# Mutating a nanobody against a COQ10 START domain protein

The target is Coenzyme Q-binding protein COQ10 START domain-containing protein.

Target sequence: MRHMVLHALADGLAPADVYARISDFRRYPEYSDTFREVRVEPPLPDGTTVSDWTVEFRGGLMRWRERDTYSPETYSIAFEQVSGDFQTFEGSWRCEARDGGTLVVYTAAFDLGIPSMAEILDPVAESTVRTNIARVLRGLAGAEVIDERAAAAGG

Starting nanobody, numbered sequentially along the chain: QVQLVQSGGGLVQAGGSLRLSCAASVRLDDFLSMGWYRQAPGKQRELVADIASGGSINYADSGKGRFTISRDNAKNTVYLQMNRLKPEDTAVYYCHAFDLELLFHIAWGQGTQVTVSS

This is the structural model for those sequences.
Amino acid sequence: MRHMVLHALADGLAPADVYARISDFRRYPEYSDTFREVRVEPPLPDGTTVSDWTVEFRGGLMRWRERDTYSPETYSIAFEQVSGDFQTFEGSWRCEARDGGTLVVYTAAFDLGIPSMAEILDPVAESTVRTNIARVLRGLAGAEVIDERAAAAGG
Amino acid sequence: QVQLVQSGGGLVQAGGSLRLSCAASVRLDDFLSMGWYRQAPGKQRELVADIASGGSINYADSGKGRFTISRDNAKNTVYLQMNRLKPEDTAVYYCHAFDLELLFHIAWGQGTQVTVSS
Repeated sequence: MRHMVLHALADGLAPADVYARISDFRRYPEYSDTFREVRVEPPLPDGTTVSDWTVEFRGGLMRWRERDTYSPETYSIAFEQVSGDFQTFEGSWRCEARDGGTLVVYTAAFDLGIPSMAEILDPVAESTVRTNIARVLRGLAGAEVIDERAAAAGG
Repeated sequence: QVQLVQSGGGLVQAGGSLRLSCAASVRLDDFLSMGWYRQAPGKQRELVADIASGGSINYADSGKGRFTISRDNAKNTVYLQMNRLKPEDTAVYYCHAFDLELLFHIAWGQGTQVTVSS
């Protein structure tokens, strides 16, 4: 299981605004070519939704279907793969107020399910997820990635 | 586009053996790794065994000592030999392969049912 955390700062935008932008998954392909296709189904009765993702990873495509749980009262989204090319893929988005702007915290945990290649592929997959998330956050909210030390200092 | 065609499943009594086959449409040397997963009803898909291009092999604990993965480069085929089968081995078995040239280019076989009767 590989774990990662990414922090980004969206200056001058309120958490509700940033949350609304991040929640619109269908717009992600507008901001990064690596999001080849994103489809979002209508919400289920329990308030969760299912989305389908086709995302470029280093020349290949990773495809998965995930369940998304929206918590607008805390400006957060939890996601988990329900089927797809990963063995596991889950995580969260969270938006917090920060000095006139918004801190975005993205967490992910994943397992490719290929133990013989994990030492080679897991760092590449993590780097790819970081790059894809950073690009989409810049496009959606003008957010710039900051290091963990800077995120803690603002808090 | 890589195709993986599976064969060799079926119904067997506990204690029996089966050999699953996975024939690839390209040379096996074109893959970084190949392997087998299984999924029982109501459970998540789990690794059974995988073999890397460098020859490194991994077995899941559930089949370790009973299952053997192998490949035949002349036939472009990967095998899973399953011995001393138990009812808990009942599942759909999937072959998978990971492309050498295009990282994260994953191919899956169509699945084959293995049913082990008590």

Every structure and outcome here is a computed prediction, and none comes from a binding measurement.

## S33K

The first candidate is S33K, and its predicted grip on the target loosens. In the starting design, S33 of CDR1 only grazes the target's I114, S116 and M117. The lysine variant has no reliable pose, so its contacts are unknown. A long, charged side chain may be a poor match for this largely hydrophobic stretch of loop. The starting design is the incumbent, the best so far, and stays in place.

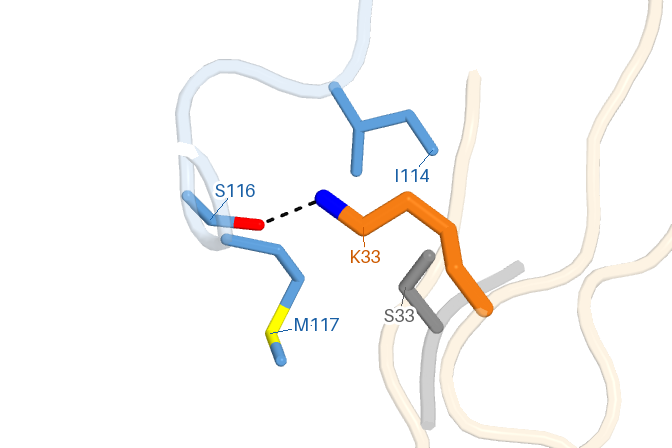
S33K beside the target's I114, S116 and M117, with the old side chain in gray, the new one in orange and target residues in blue. Each close-up shows one of several predicted models, with close polar atoms joined by dashes; the text goes by what most predictions agree on, which may be fewer bonds.

## A52L

Should A52L be adopted, the target is expected to be held about as tightly as before. A52, in CDR2, sits at the fringe of the target's S116 and M117. Leucine offers more hydrophobic surface, but the model cannot place this variant with confidence, so we can't tell whether that surface is used. The mutation is not kept.

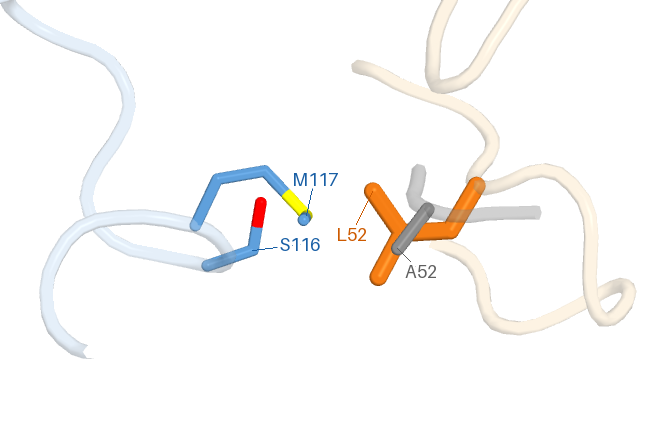
A52L with the target's S116 and M117.

## L102W

Following L102W, the target is predicted to be bound about as well as by the incumbent. L102, in CDR3, makes only glancing contact with the target's G59. The tryptophan variant's pose is uncertain, and nothing suggests that a big ring gains anything beside a residue with no side chain. Leucine stays.

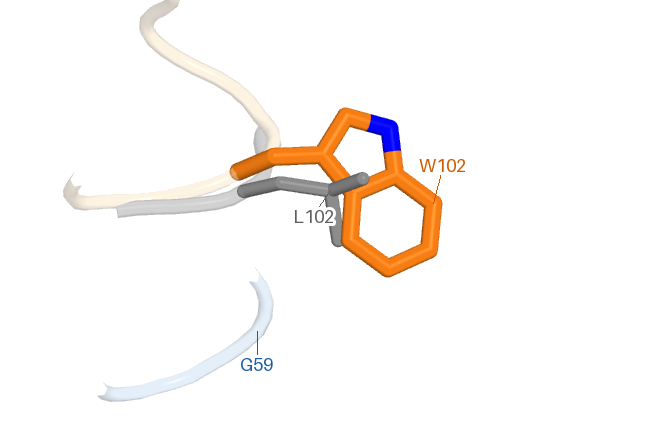
L102W with the target's G59.

## D50S

Computed scoring places D50S below the incumbent. D50, in CDR2, forms a hydrogen bond with the target's S116. Serine can make such bonds too, but it is shorter and may not reach, an inference that the variant's uncertain pose cannot confirm. Aspartate is retained.

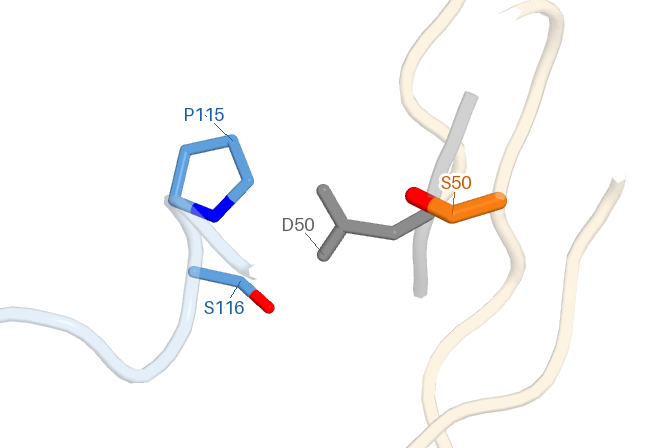
D50S with the target's P115 and S116.

## A52Y

The modelled grip of the A52Y variant weakens. As with leucine, no dependable pose emerges to compare with alanine's light touch on the target's S116 and M117. Since leucine is tolerated, a plausible reading is that the position has some room, though not enough for a long, rigid aromatic side chain. The incumbent stands.

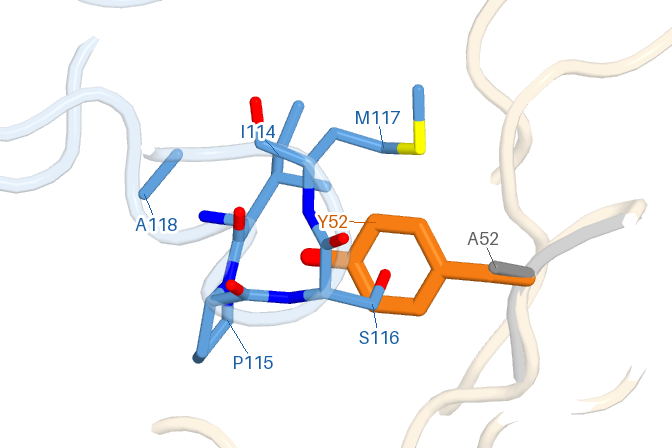
A52Y, laid onto the earlier design's pose, with the target's loop from I114 to A118.

## N58R

With N58R, the prediction is that the target will be held more weakly. The binder's N58, in CDR2, rests against the target's P115. Arginine is much longer and positively charged, and proline has no charge to pair with it. That mismatch may be the trouble, though the variant's binding position is unresolved. The mutation is dropped.

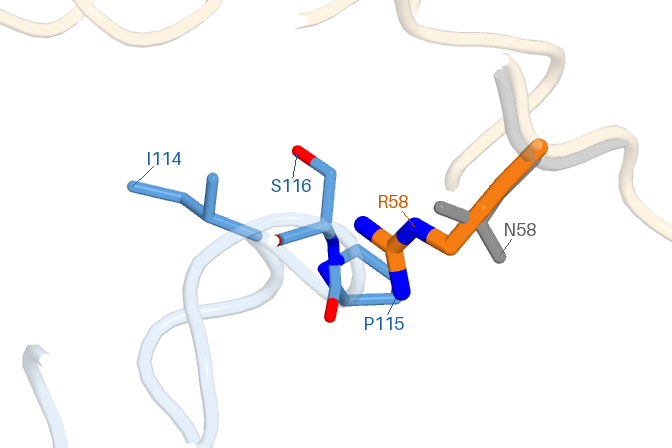
The binder's N58R, laid onto the earlier design's pose, with the target's I114, P115 and S116.

## F104V

After F104V, predicted binding is worse than the incumbent's. F104, in CDR3, nestles among the target's F57, R58, M62, L112, L121, V124 and A125, a mostly hydrophobic pocket built from strands, loops and a helix. The valine variant yields no trustworthy pose, but so short a side chain would probably leave much of that pocket empty. Phenylalanine stays.

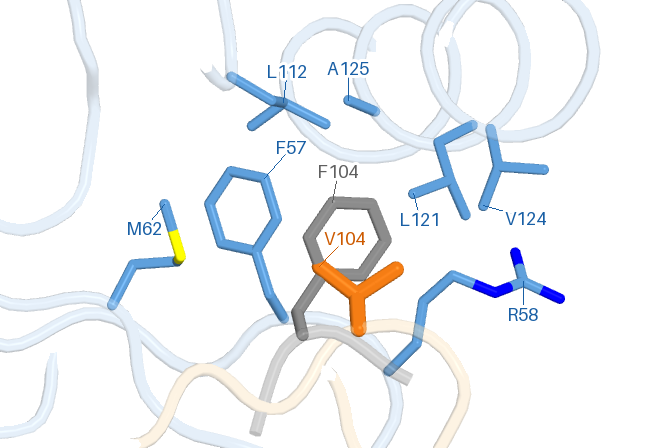
F104V among the target's F57, R58, M62, L112, L121, V124 and A125.

## D50G

D50G ranks below the incumbent in the calculations. Glycine removes the side chain that bonds to the target's S116 and makes the binder's backbone more flexible. Either could hurt, and without a settled pose the two can't be separated. This candidate is set aside.

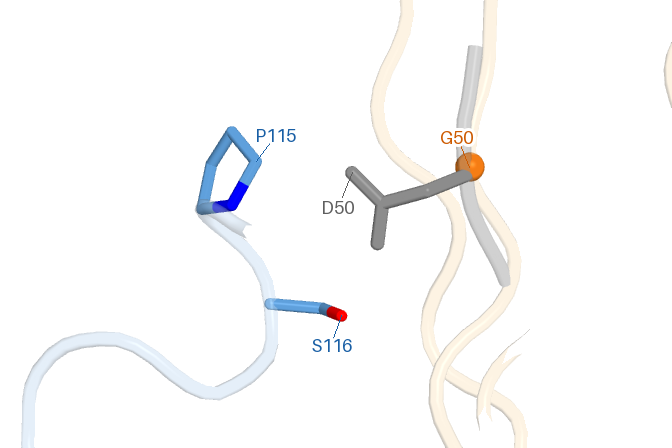
D50G, laid onto the earlier design's pose, with the target's P115 and S116.

## L32W

The predicted grip of the L32W variant neither tightens nor loosens. L32, in CDR1, leans on the target's M117. Tryptophan keeps that contact and extends to I120 on the target's helix, while the binder's L103 picks up packing against the target's R58. These additions bring no clear gain, a reminder that touching more of the target need not make a better design. L32 remains.

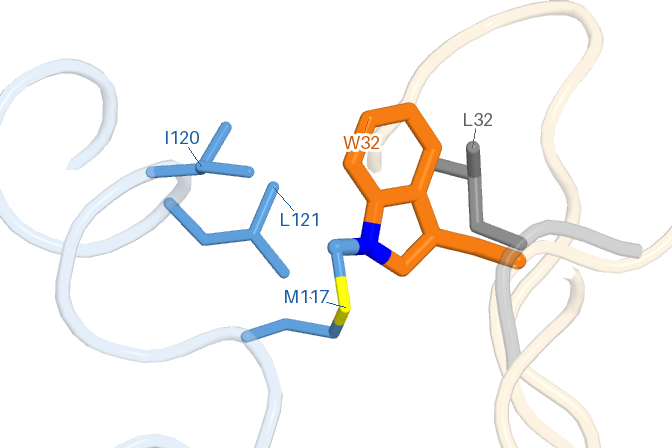
L32W with the target's M117, I120 and L121.

## D50L

If D50L is adopted, the hold on the target is expected to weaken. Leucine has roughly aspartate's branched shape, but its side chain cannot form a hydrogen bond with the target's S116. The variant is not placed reliably. Still, together with serine and glycine, it suggests that the position needs both reach and polarity. The incumbent is unchanged.

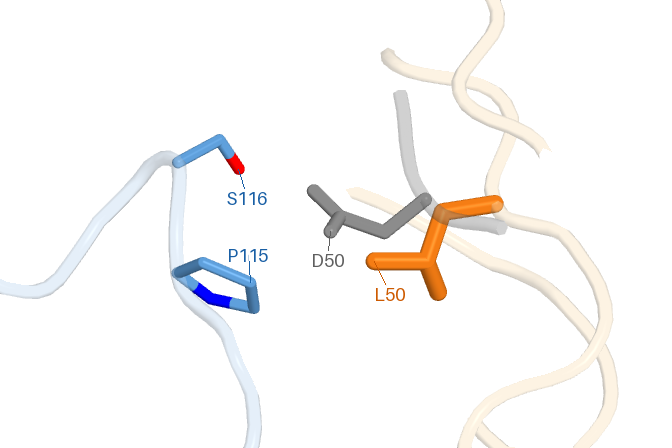
D50L with the target's P115 and S116.

## F104L

Following F104L, the target is modelled as less well bound than by the incumbent. Leucine is larger than valine and still hydrophobic, yet it too gives no convincing pose. The likely lesson is that the pocket around the target's F57, L112 and V124 suits the size and flat face of an aromatic ring. F104 is kept.

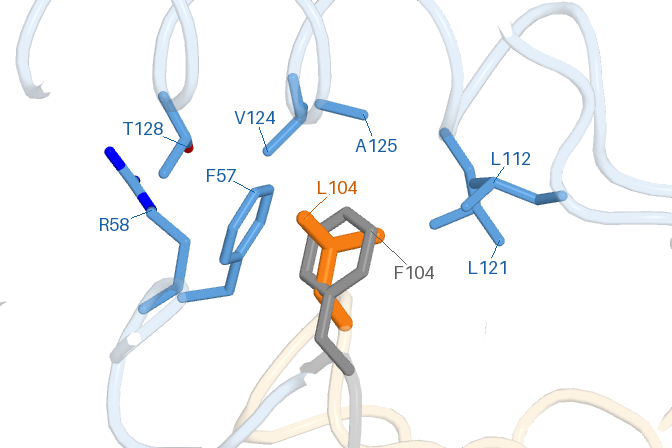
F104L with the target's F57, R58, L112, L121, V124, A125 and T128.

## D50N

Computed scoring puts D50N level with the incumbent. Asparagine preserves the hydrogen bond to the target's S116, with nearly the same shape as aspartate and no charge. A polar group at the right distance therefore seems to matter more than the negative charge, which fits the results for serine, glycine and leucine. With nothing gained, D50 stays.

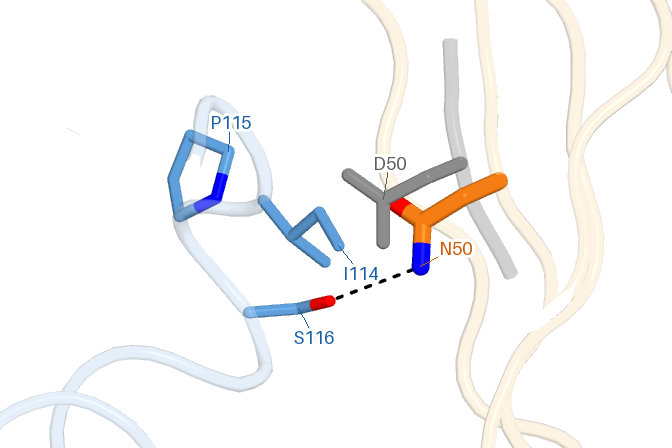
D50N with the target's I114, P115 and S116.

## N58D

The N58D variant's modelled grip is about the same as the incumbent's. Where the binder's asparagine lies against the target's P115, aspartate only brushes P115 and S116. That packing seems to contribute little. Set beside arginine, the result suggests that this position tolerates a compact polar residue better than a long, positive one. The mutation is not carried forward.

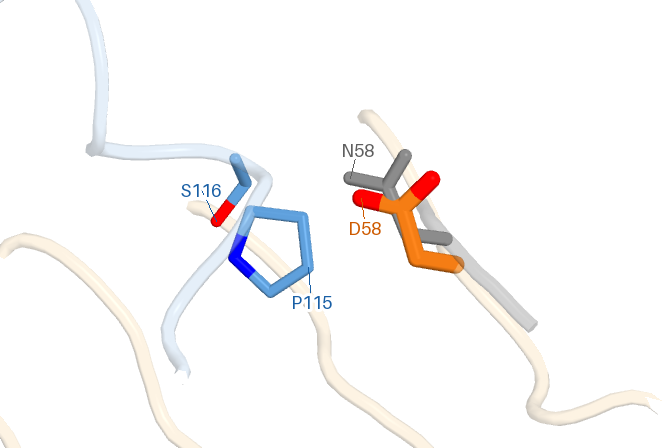
The binder's N58D with the target's P115 and S116.

## S33V

Should S33V be adopted, the target is predicted to be held more tightly. Serine's faint contacts with the target's I114, S116 and M117 give way to valine packing on I114. A small hydrophobic side chain plausibly suits that isoleucine better than a hydroxyl or lysine's charge does. The binder's D50 loses its hydrogen bond to the target's S116 in this model, so that bond is apparently not indispensable. S33V becomes the incumbent.

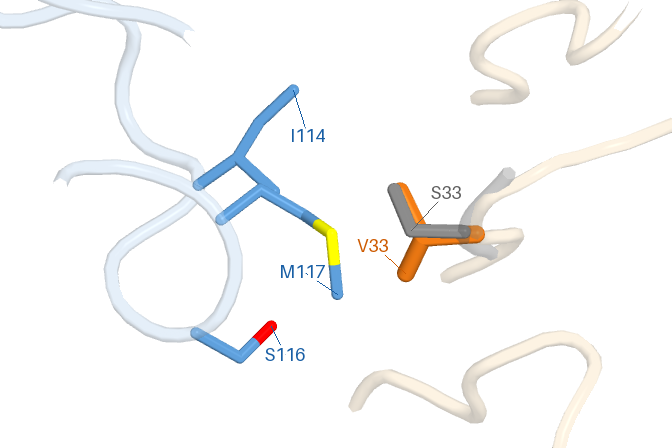
S33V with the target's I114, S116 and M117.

## L100E

Adding L100E to the S33V design gives worse predicted binding than the incumbent's. Position 100 is in CDR3, and neither leucine nor glutamate keeps steady contact with the target. Further along the loop, the binder's I106 loses its packing on the target's D85. The mutation may shift how CDR3 sits, but the contacts offer no direct explanation. The incumbent remains S33V alone.

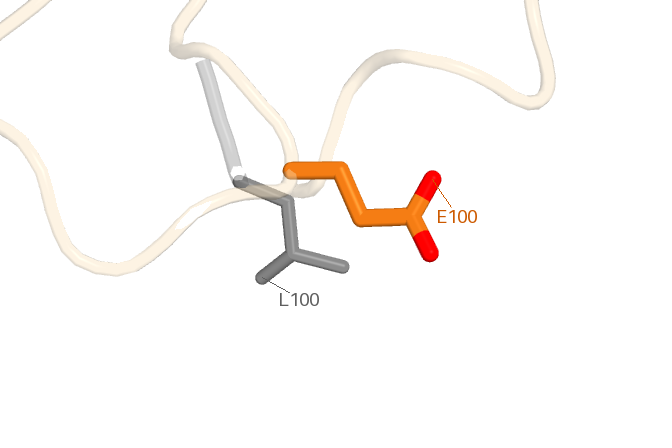
L100E, with no target residue close enough to be drawn.

## A52L on the S33V design

Scored in this new background, A52L is predicted to come out above the incumbent. A52 has no stable contact here, whereas leucine reaches the target's S116 and packs against it. The binder's V33 loses its contact with the target's I114 in exchange. Leucine may be long enough to meet the loop without tyrosine's bulk, but it makes no clear difference in the starting design, so its benefit appears to depend on V33. S33V/A52L is the new incumbent.

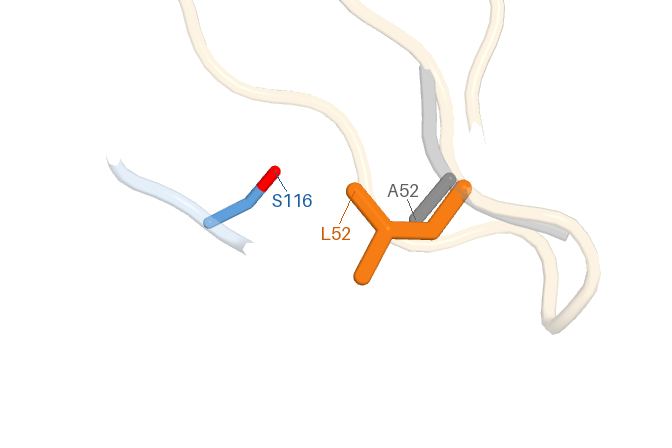
A52L with the target's S116.

## L100E on the S33V/A52L design

Here the predicted grip of the L100E variant tightens greatly. Once again, position 100 has no lasting contact with the target before or after the mutation, and the changes lie elsewhere. The binder's L102 gains a backbone hydrogen bond to the target's R58 and packs on the target's L121, a contact that the binder's L103 gives up. The binder's V33 returns to the target's I114, while L52 comes away from the target's S116.

Glutamate may favor a CDR3 shape that seats L102 better. Any such effect depends on context, since the same mutation does harm without L52, and the contacts don't show why. S33V/A52L/L100E takes over as the incumbent.

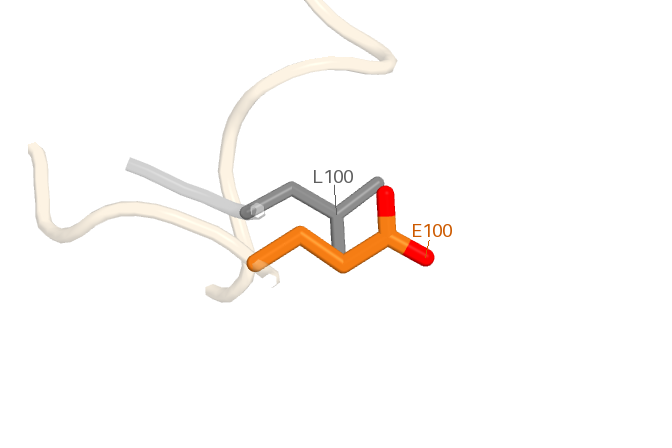
L100E in the S33V/A52L design, with no target residue near enough to be shown.

## L103V

With L103V, the target is expected to be held far more weakly. L103, in CDR3, packs on the target's R58 and makes a backbone-to-backbone hydrogen bond with the target's G60. Valine keeps the bond but loses the packing. Its neighbors suffer too: L102 loses its bond to the target's R58 and its contact with L121, and F104 loses a backbone bond with the target's L61. Leucine's longer side chain probably braces this whole stretch against the target. The mutation is rejected.

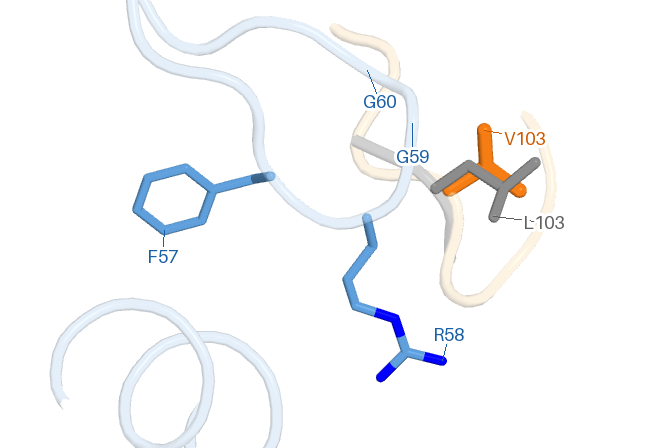
L103V with the target's F57, R58, G59 and G60.

## The resulting design

The best design overall is S33V/A52L/L100E. Its predicted binding is far better than the starting nanobody's, and its interface is modelled with confidence. In this final model, the binder's L52 lies against the target's M117, and D50 again bonds to the target's S116.

Final sequence: QVQLVQSGGGLVQAGGSLRLSCAASVRLDDFLVMGWYRQAPGKQRELVADILSGGSINYADSGKGRFTISRDNAKNTVYLQMNRLKPEDTAVYYCHAFDEELLFHIAWGQGTQVTVSS

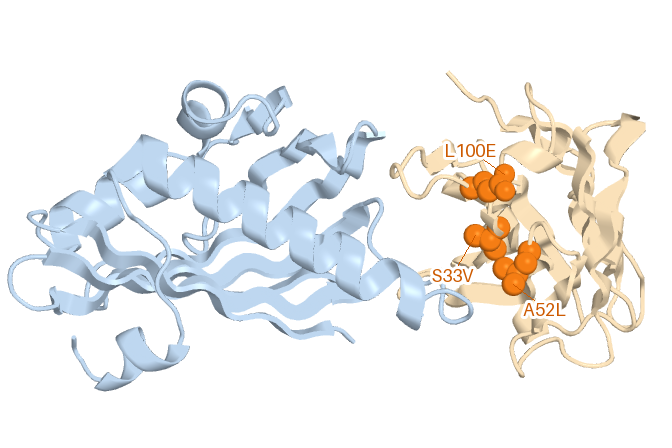
The whole final complex, with the target in pale blue, the binder in pale orange and the side chains that differ from the start as orange spheres.

## What this target wants from a binder

The predictions favor a CDR3 that lies along the target from R58 to L61, held by backbone hydrogen bonds from the binder's L102, L103 and F104. Position 104 does best with phenylalanine, filling the pocket lined by the target's F57, M62, L112, V124 and A125. Position 103 prefers leucine, which reaches the target's R58. Glutamate at 100 helps indirectly, and is favored only in the design carrying both V33 and L52.

Along the target's loop from G113 to M117, the models favor modest hydrophobic side chains on the binder: valine at 33 against I114 and, with it, leucine at 52 near M117. Position 50 suits aspartate or asparagine facing the target's S116, and position 58 accepts either.

Other binder contacts persist from start to finish but are never tested by mutation. Y37, L47, H96 and F98 meet that same loop, while R45 and W108 form hydrogen bonds along the target's G84 to Q87.

The predictions argue against smaller side chains at binder positions 103 and 104, lysine at 33, tyrosine at 52, arginine at 58, and short or nonpolar residues at 50. Tryptophan at 32 or 102 brings no clear benefit. They also favor retesting a mutation once the design around it has changed.